# Exploring a nanobody interface with a bacterial heme-binding protein

The target is a heme-binding protein from Alphaproteobacteria: MTDTTPFLKLTNEGAHKIMAAAVAKAHETGVPECISVVDPGGHLICFTKMDGAFVQSIDSSLRKAMTSASYGNPTGLMPEGPDIRLAIATDGKRINLPGGLPIIVDGHVIGGIGVGSGTGAEDHVVAKAGVAALEGAQQFD

The starting binder is a nanobody (VHH): QLQLVESGGGLVQAGGSMRLSCAASRNIIDYVMGWHRQAPGKQRELVAKITGTVAKYADSVKGRFTISRDNTKNTVYLQMNSLKVEDTAVYYCAATLVEMTDEYWGQGTQVTVSS

This is the structural model for those sequences.
């Protein structure tokens, strides 16, 4: 038995690679976004607000990234009711809005991405493009 | 909940202009608004959308169509200039609340461009 275990976490370079791909996709879709990338602890690594994105999405993109990194699953899939209770219990660190994806490599949740300001579907498309830029990362439908 | 009603369609000669309107039953400030069209035998396609103040257009209409919104009147417009026979379709207004997934659609308005 040991008191420590190795883990894998997203680097700054990896986060910026993810960010660049997500921004490129948002330009392609024509929807200005806020995009947050966090480490496995939910701490911000990098953020961008594209011109024309909503100010509220500064917060929602971060919270989607935090939620997906903590949960290990895409955001927006919780049933109505429990989603509000969990948001209250976590002071909004866990939210039920589409557009967040965990970044999973070799079975480790190494971080998360969150995207806001489009429709939920548009935000999800942009998040997927970000994750797809990192070789070996688990993909999502 | 949110109801959308299109108006302004009809018959127009090629090279002409037409303005479509979409009246919403409530405030649209927090919605992504768009126009889609479906020609006979074809898939519905995005024509234009506006997120906040930022507009995006399909390549086939870029430079000829302009989407705009008047949040005080809860109305979205599509100004269509230099119309082509290929623009003939049923035009639908669509809305989705920012960061949400539920889509609201109007009933559509027919636009027919004659040569």

Residues are numbered sequentially along each chain, not by an antibody scheme. The nanobody's CDR3 lies along the target loop from Gly116 to Gly120 and reaches a polar cluster of target Ser57, Ser60 and Lys64. Its CDR2 meets the target stretch from Glu28 to Pro32, and both loops approach target Phe54.

All structures and changes in binding described here are computed, not measured. Each trial modifies the template, the best design so far, and is compared with it.

## Trial 1: Lys49 to Ile, Thr51 to Tyr, Val98 to Trp, Met100 to Val

Binder Lys49 forms a salt bridge with target Glu122, and binder Thr51 grazes the surface. In CDR3, Val98 rests against target Phe54 and Ser117, while Met100 meets target Leu97 and Gly120.

The variant is predicted to bind much more weakly, and its placement is uncertain. Losing the salt bridge or crowding the interface with aromatic rings could each contribute.

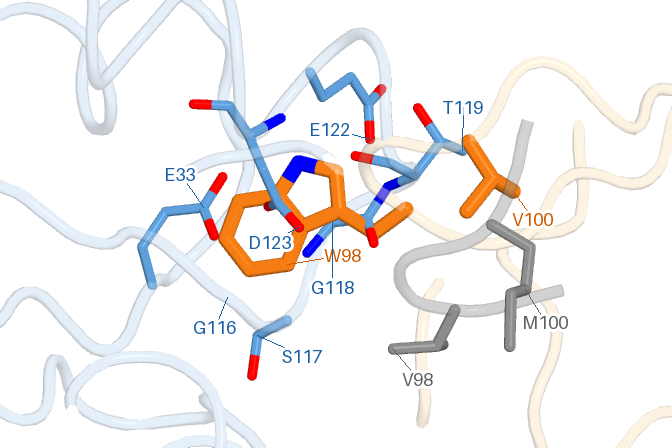
Binder Val98 to Trp and Met100 to Val are overlaid on the template's pose near target Gly116 to Thr119, with old side chains gray, new ones orange and target residues blue. Dashes in these pictures mark polar contacts in a single prediction; only those that persist from model to model count as bonds in the text.

## Trial 2: Lys56 to His, Glu99 to Gln

Binder Lys56 hydrogen-bonds to the backbone of target Glu28 and lies against target Thr29 and Gly30. Binder Glu99 hydrogen-bonds to target Ser57 and Ser60 and forms a salt bridge with target Lys64.

The pair is computed to be unfavorable, and no reliable binding geometry emerges. Glutamine keeps glutamate's shape without its charge, so losing the salt bridge may outweigh any relief of repulsion from nearby target Asp123.

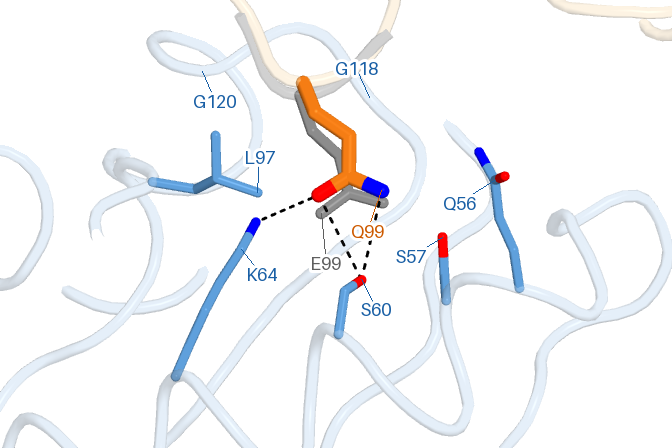
Binder Glu99 to Gln is shown with target Ser57, Ser60 and Lys64.

## Trial 3: Val54 to Ile, Glu99 to Ala

Binder Val54 sits against target Pro32, while binder Glu99 occupies the polar cluster.

These substitutions are predicted to be severely damaging. The new contacts are unresolved, but alanine cannot make glutamate's side-chain bonds, a likelier cause than isoleucine's extra carbon.

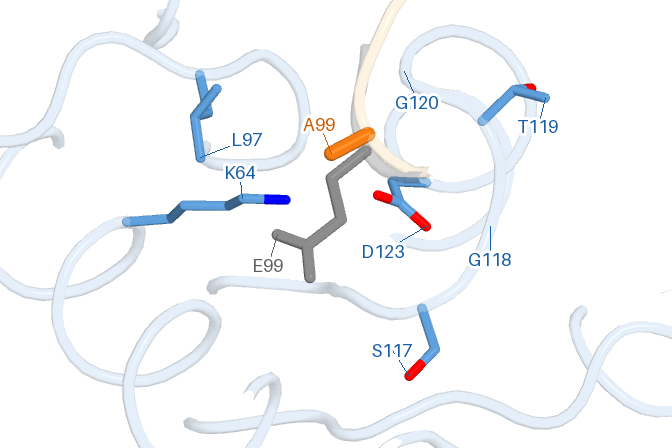
Binder Glu99 to Ala appears near target Lys64, Gly118 and Asp123.

## Trial 4: Val32 to Leu, Gly52 to Arg, Lys56 to Pro, Leu97 to His

On the binder, Val32 touches target Thr119, Gly52 skims target Phe54, and Lys56 follows target Glu28 to Gly30. Binder Leu97 has no consistent partner.

Weaker binding is predicted, without a dependable model of the complex. Proline may distort CDR2, and the larger leucine and arginine may fit poorly.

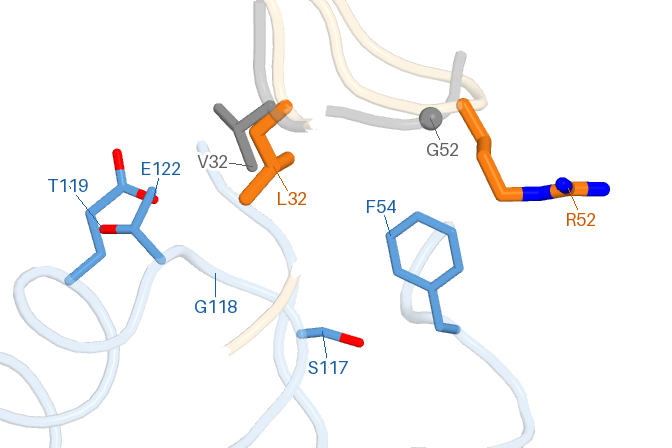
Binder Val32 to Leu and Gly52 to Arg are shown with target Phe54 and Thr119.

## Trial 5: Gly52 to Arg, Val98 to Leu

Both binder positions border target Phe54, Gly52 loosely and Val98 closely.

The result is computed to be strongly unfavorable, and the nanobody's position is unclear. Leucine preserves hydrophobicity, so shape may matter here, although arginine could equally be responsible.

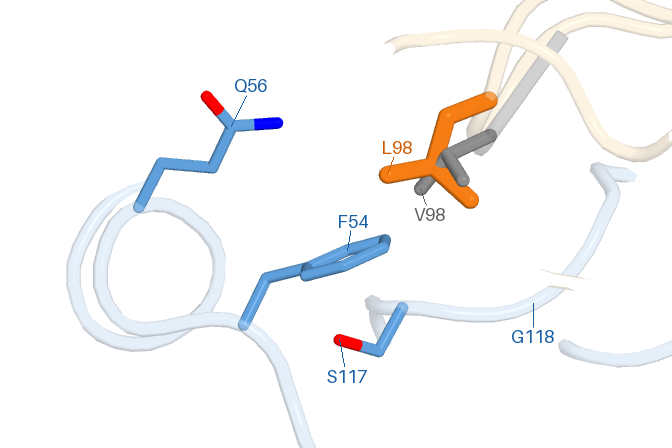
Binder Val98 to Leu is drawn beside target Phe54 and Ser117.

## Trial 6: Thr96 to Gln, Glu99 to Ala

Binder Thr96 leans on target Thr119, and binder Glu99 pairs with target Lys64.

This design is predicted to bind far more weakly. With no trustworthy structure to inspect, the missing carboxylate is again the natural suspect.

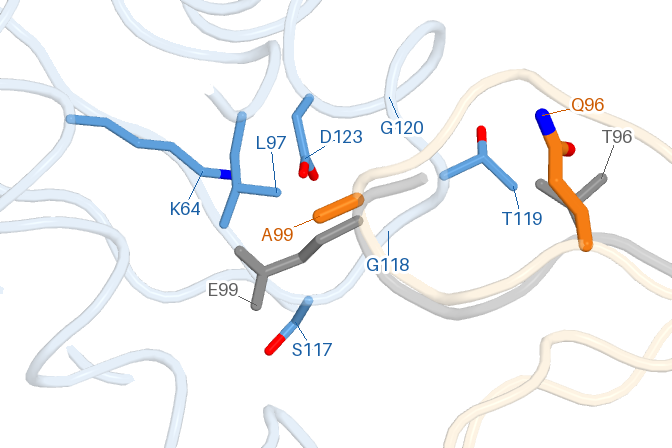
Binder Thr96 to Gln and Glu99 to Ala appear with target Thr119 and Lys64.

## Trial 7: Val54 to Tyr, Glu99 to Ala

An aromatic ring replaces binder Val54 beside target Pro32, and alanine replaces binder Glu99 at the polar cluster.

The combination is predicted to be highly damaging and yields no clear arrangement. Similar losses with different companion substitutions point toward the shared alanine.

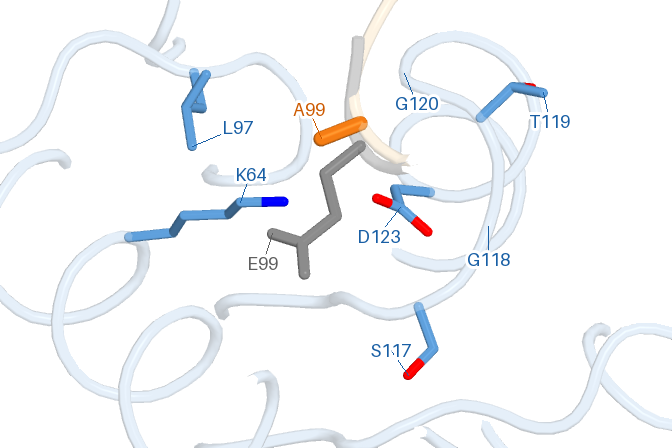
Binder Glu99 to Ala is shown near target Lys64 and Ser117 to Gly120.

## Trial 8: Thr51 to Val, Gly52 to Ala, Leu97 to Ile, Thr101 to Ala

Binder Thr51 and Gly52 brush target Phe54, and binder Thr101 just reaches target Pro98 and Gly120. Binder Leu97 makes no lasting contact.

The set is computed to be unfavorable, leaving the binding mode uncertain. Such light original contacts do not explain the loss.

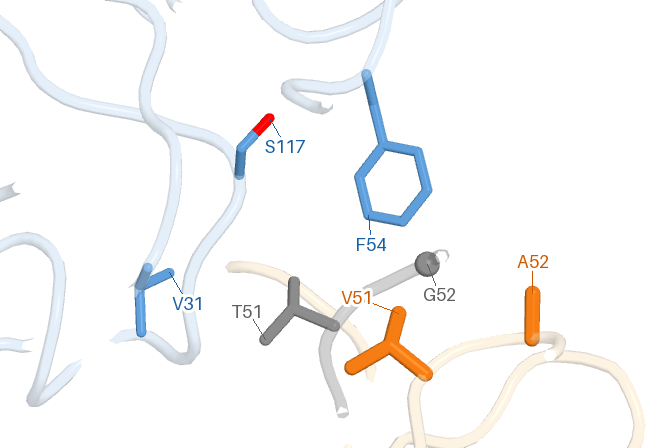
Binder Thr51 to Val and Gly52 to Ala are drawn with target Val31, Phe54 and Ser117.

## Trial 9: Glu99 to Leu, Thr101 to Ala

Binder Glu99 bonds to the polar cluster, while binder Thr101 lies at the fringe of target Pro98 and Gly120.

Binding is predicted to be much weaker, with no convincing placement. Leucine offers bulk but no polar group, suggesting that filling this space is not enough.

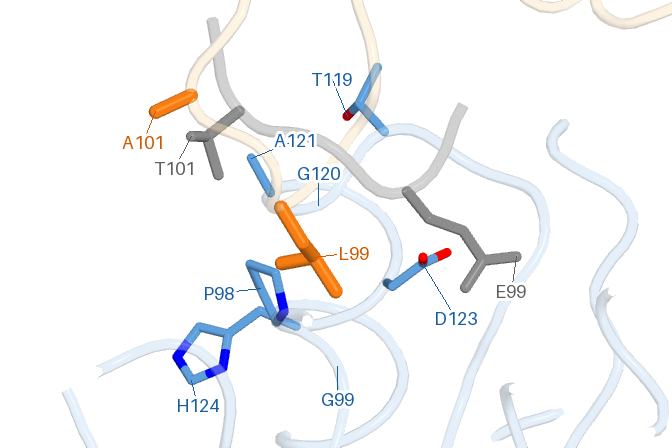
Binder Glu99 to Leu and Thr101 to Ala are laid onto the template's pose near target Pro98, Gly120 and Asp123.

## Trial 10: Lys56 to Tyr, Thr101 to Asn

Binder Lys56 bonds to the backbone of target Glu28 and touches target Thr29 and Gly30. Binder Thr101 makes only glancing contact.

The pair is predicted to be advantageous and becomes the template. Binder Tyr56 gives up the hydrogen bond but stays against target Thr29 and Gly30, while binder Asn101 remains peripheral. Elsewhere, binder Thr51 gains packing against target Pro32, and binder Glu99 against target Ser117. A flat ring may suit the exposed backbone around a glycine, though neither substitution is tested alone.

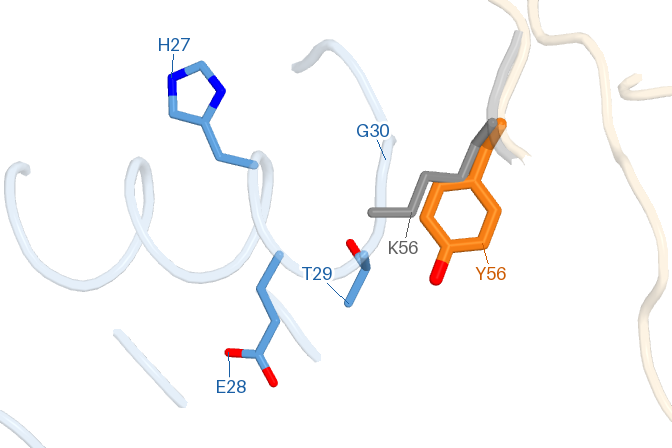
Binder Lys56 to Tyr is shown beside target Glu28, Thr29 and Gly30.

## Trial 11: Lys49 to Glu, Gly52 to Tyr, Tyr56 to Ser, Glu99 to Asn

In this template, binder Lys49 engages both target Glu122 and the backbone of target Thr29. Binder Gly52, Tyr56 and Glu99 face target Phe54, Gly30 and Lys64, respectively.

The variant is computed to be very unfavorable and cannot be positioned reliably. Both salt bridges are presumably lost, and binder Glu49 may repel target Glu122.

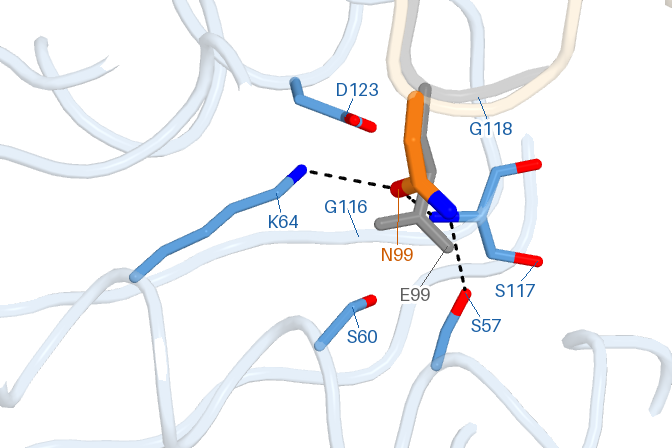
Binder Glu99 to Asn appears with target Ser57, Ser60 and Lys64.

## Trial 12: Val54 to Trp, Tyr56 to Thr

Binder Val54 contacts target Pro32, and binder Tyr56 covers target Thr29 and Gly30.

This variant is predicted to bind more weakly. Binder Trp54 extends to target Asp51 and Gly52, and binder Thr56 hydrogen-bonds to the backbone of target Gly30 but leaves target Thr29. Binder Lys49 loses its bond to that threonine, binder Thr51 shifts from target Pro32 to Phe54, and binder Glu99 gains a bond to the backbone of target Ser117. The additions apparently fail to repay the losses around target Thr29 and Pro32.

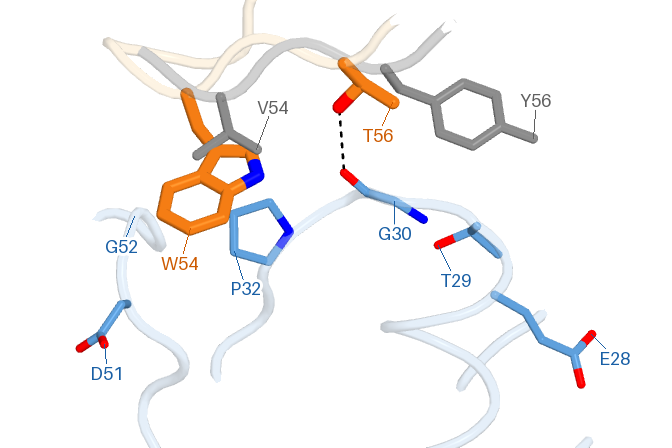
Binder Val54 to Trp and Tyr56 to Thr are drawn with target Thr29, Gly30, Pro32 and Asp51.

## Trial 13: Lys49 to Phe, Val98 to Asp

Binder Lys49 pairs with target Glu122, while binder Val98 nestles against target Phe54 and Ser117.

The change is predicted to be severely damaging, with no settled geometry. Phenylalanine cannot form the salt bridge, and burying aspartate's charge beside an aromatic ring is probably costly.

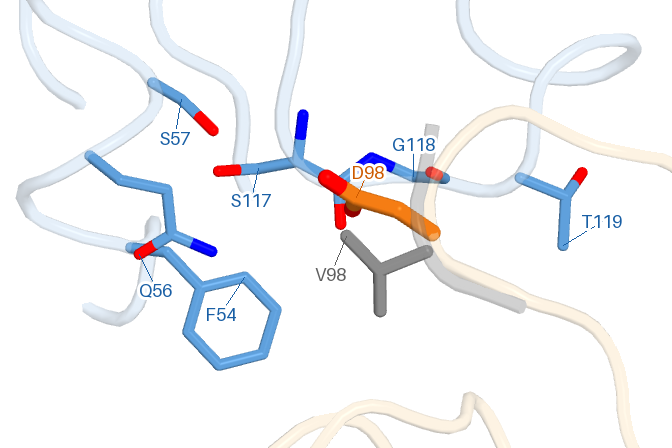
Binder Val98 to Asp is overlaid on the template's pose near target Phe54 and Ser117.

## Trial 14: Thr53 to Asp, Asp102 to Asn

Neither binder Thr53 in CDR2 nor binder Asp102 in CDR3 consistently touches the target.

The substitutions are computed to be favorable, and both are carried forward. The new residues also lack stable partners, so direct contacts do not account for the gain.

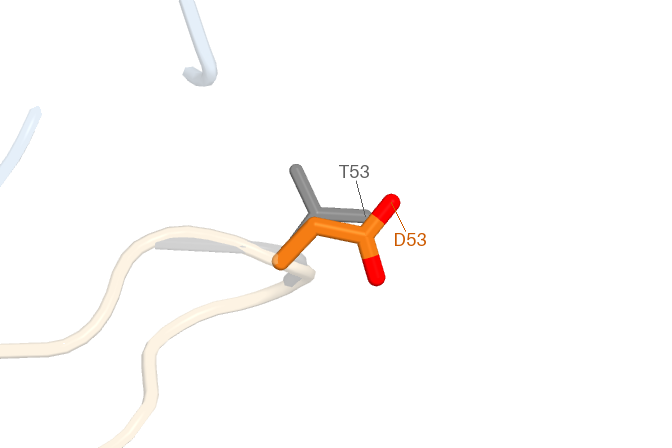
Binder Thr53 to Asp is shown with no target residue close enough to draw.

## Trial 15: Ile29 to Gly, Met33 to Val, Gly52 to Asn, Asn101 to Met

Binder Ile29 and Met33 in CDR1 have no regular target contact. Binder Gly52 grazes target Phe54, and binder Asn101 skims target Pro98, Gly120 and Ala121.

The design is predicted to bind more tightly and becomes the template. Binder Asn52 hydrogen-bonds to the backbone of target Gly52 and rests on target Phe54. Binder Met101 settles against target Pro98, Gly120 and Ala121. In CDR1, Gly29 brushes target Phe54, Val32 gains contact with target Gly118, and Val33 has no steady partner. Firming up loose contacts plausibly helps, but the credit belongs to the whole set.

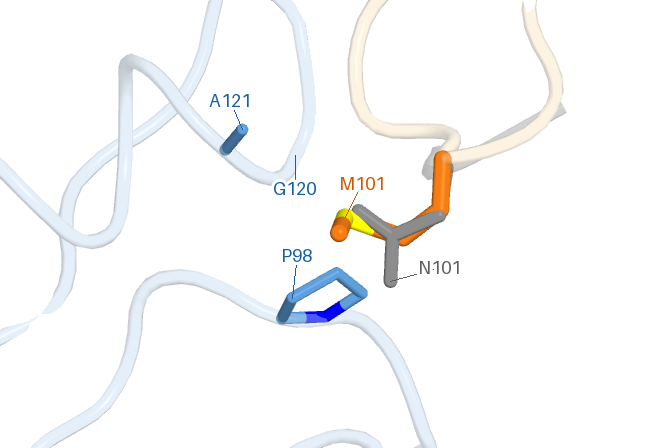
Binder Asn101 to Met appears beside target Pro98, Gly120 and Ala121.

## Trial 16: Asn52 to Arg, Tyr56 to Asn, Thr96 to Val, Met101 to Asn

On the binder, Asn52 engages target Gly52 and Phe54, Tyr56 covers target Thr29 and Gly30, Thr96 touches target Thr119, and Met101 spans target Pro98, Gly120 and Ala121.

The set is computed to be unfavorable, so the template stands. Binder Val96 keeps threonine's contact, and the others find hydrogen bonds to the target backbone: binder Arg52 to Ala53, binder Asn56 to Gly30, and binder Asn101 to Gly120 and Ala121. However, packing thins at target Thr29, Pro32, Pro98, Gly118 and Ala121, and binder Lys49 loses its bond to target Thr29. Because polar groups must shed water to pair up, the new bonds may not offset the lost packing.

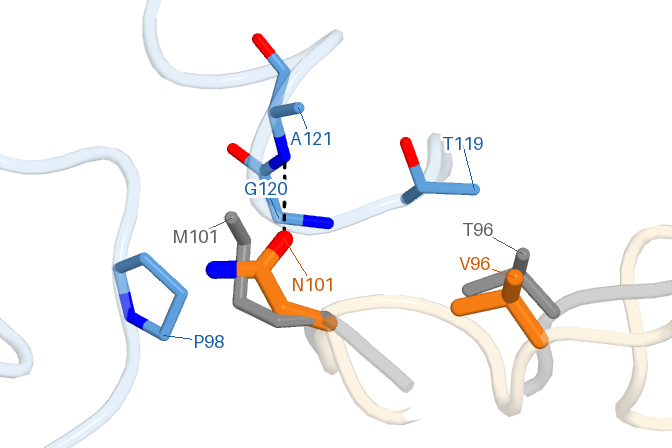
Binder Met101 to Asn and Thr96 to Val are shown with target Pro98 and Thr119 to Ala121.

## The resulting design

The best design comes from trial 15 and is predicted to bind far more tightly than the starting nanobody. It carries Ile29 to Gly, Met33 to Val, Gly52 to Asn, Thr53 to Asp, Lys56 to Tyr, Thr101 to Met and Asp102 to Asn.

Its sequence is: QLQLVESGGGLVQAGGSMRLSCAASRNIGDYVVGWHRQAPGKQRELVAKITNDVAYYADSVKGRFTISRDNTKNTVYLQMNSLKVEDTAVYYCAATLVEMMNEYWGQGTQVTVSS

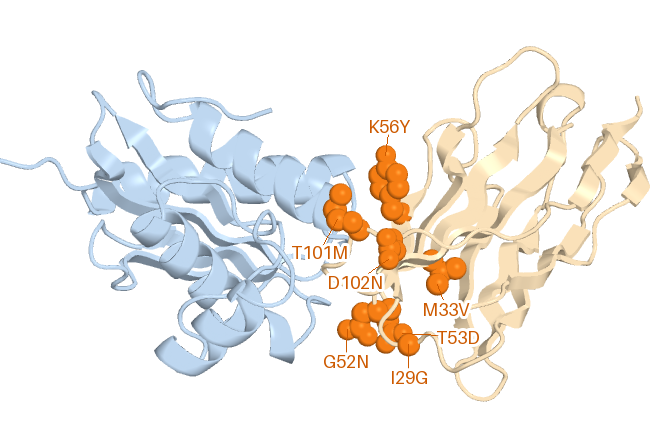
The whole complex shows the target in pale blue and the binder in pale orange, with side chains that differ from the start as orange spheres.

## What this target wants from a binder

The predictions favor keeping the charged anchors: binder Glu99 at target Ser57, Ser60 and Lys64, and binder Lys49 opposite target Glu122. The favored designs also keep backbone hydrogen bonds from binder Glu99 and Met100 to target Gly118 and Gly120. Compact side chains flank them, with binder Val98 against target Phe54 and binder Val32 and Thr96 against target Thr119.

Around this core, the models prefer close packing: an aromatic ring at binder position 56 over target Thr29 and Gly30, a flexible nonpolar chain at binder position 101 against target Pro98, and valine at binder position 54 on target Pro32. At binder position 52, they favor a small amide that can bond to the target backbone.

Since every substitution is tested alongside others, these preferences are inferences. On the binder, the predictions argue against removing the charge at 49 or 99, placing a larger or charged residue at 98, putting arginine or tyrosine at 52, and trading the packing at 56 and 101 for hydrogen bonds from short polar side chains.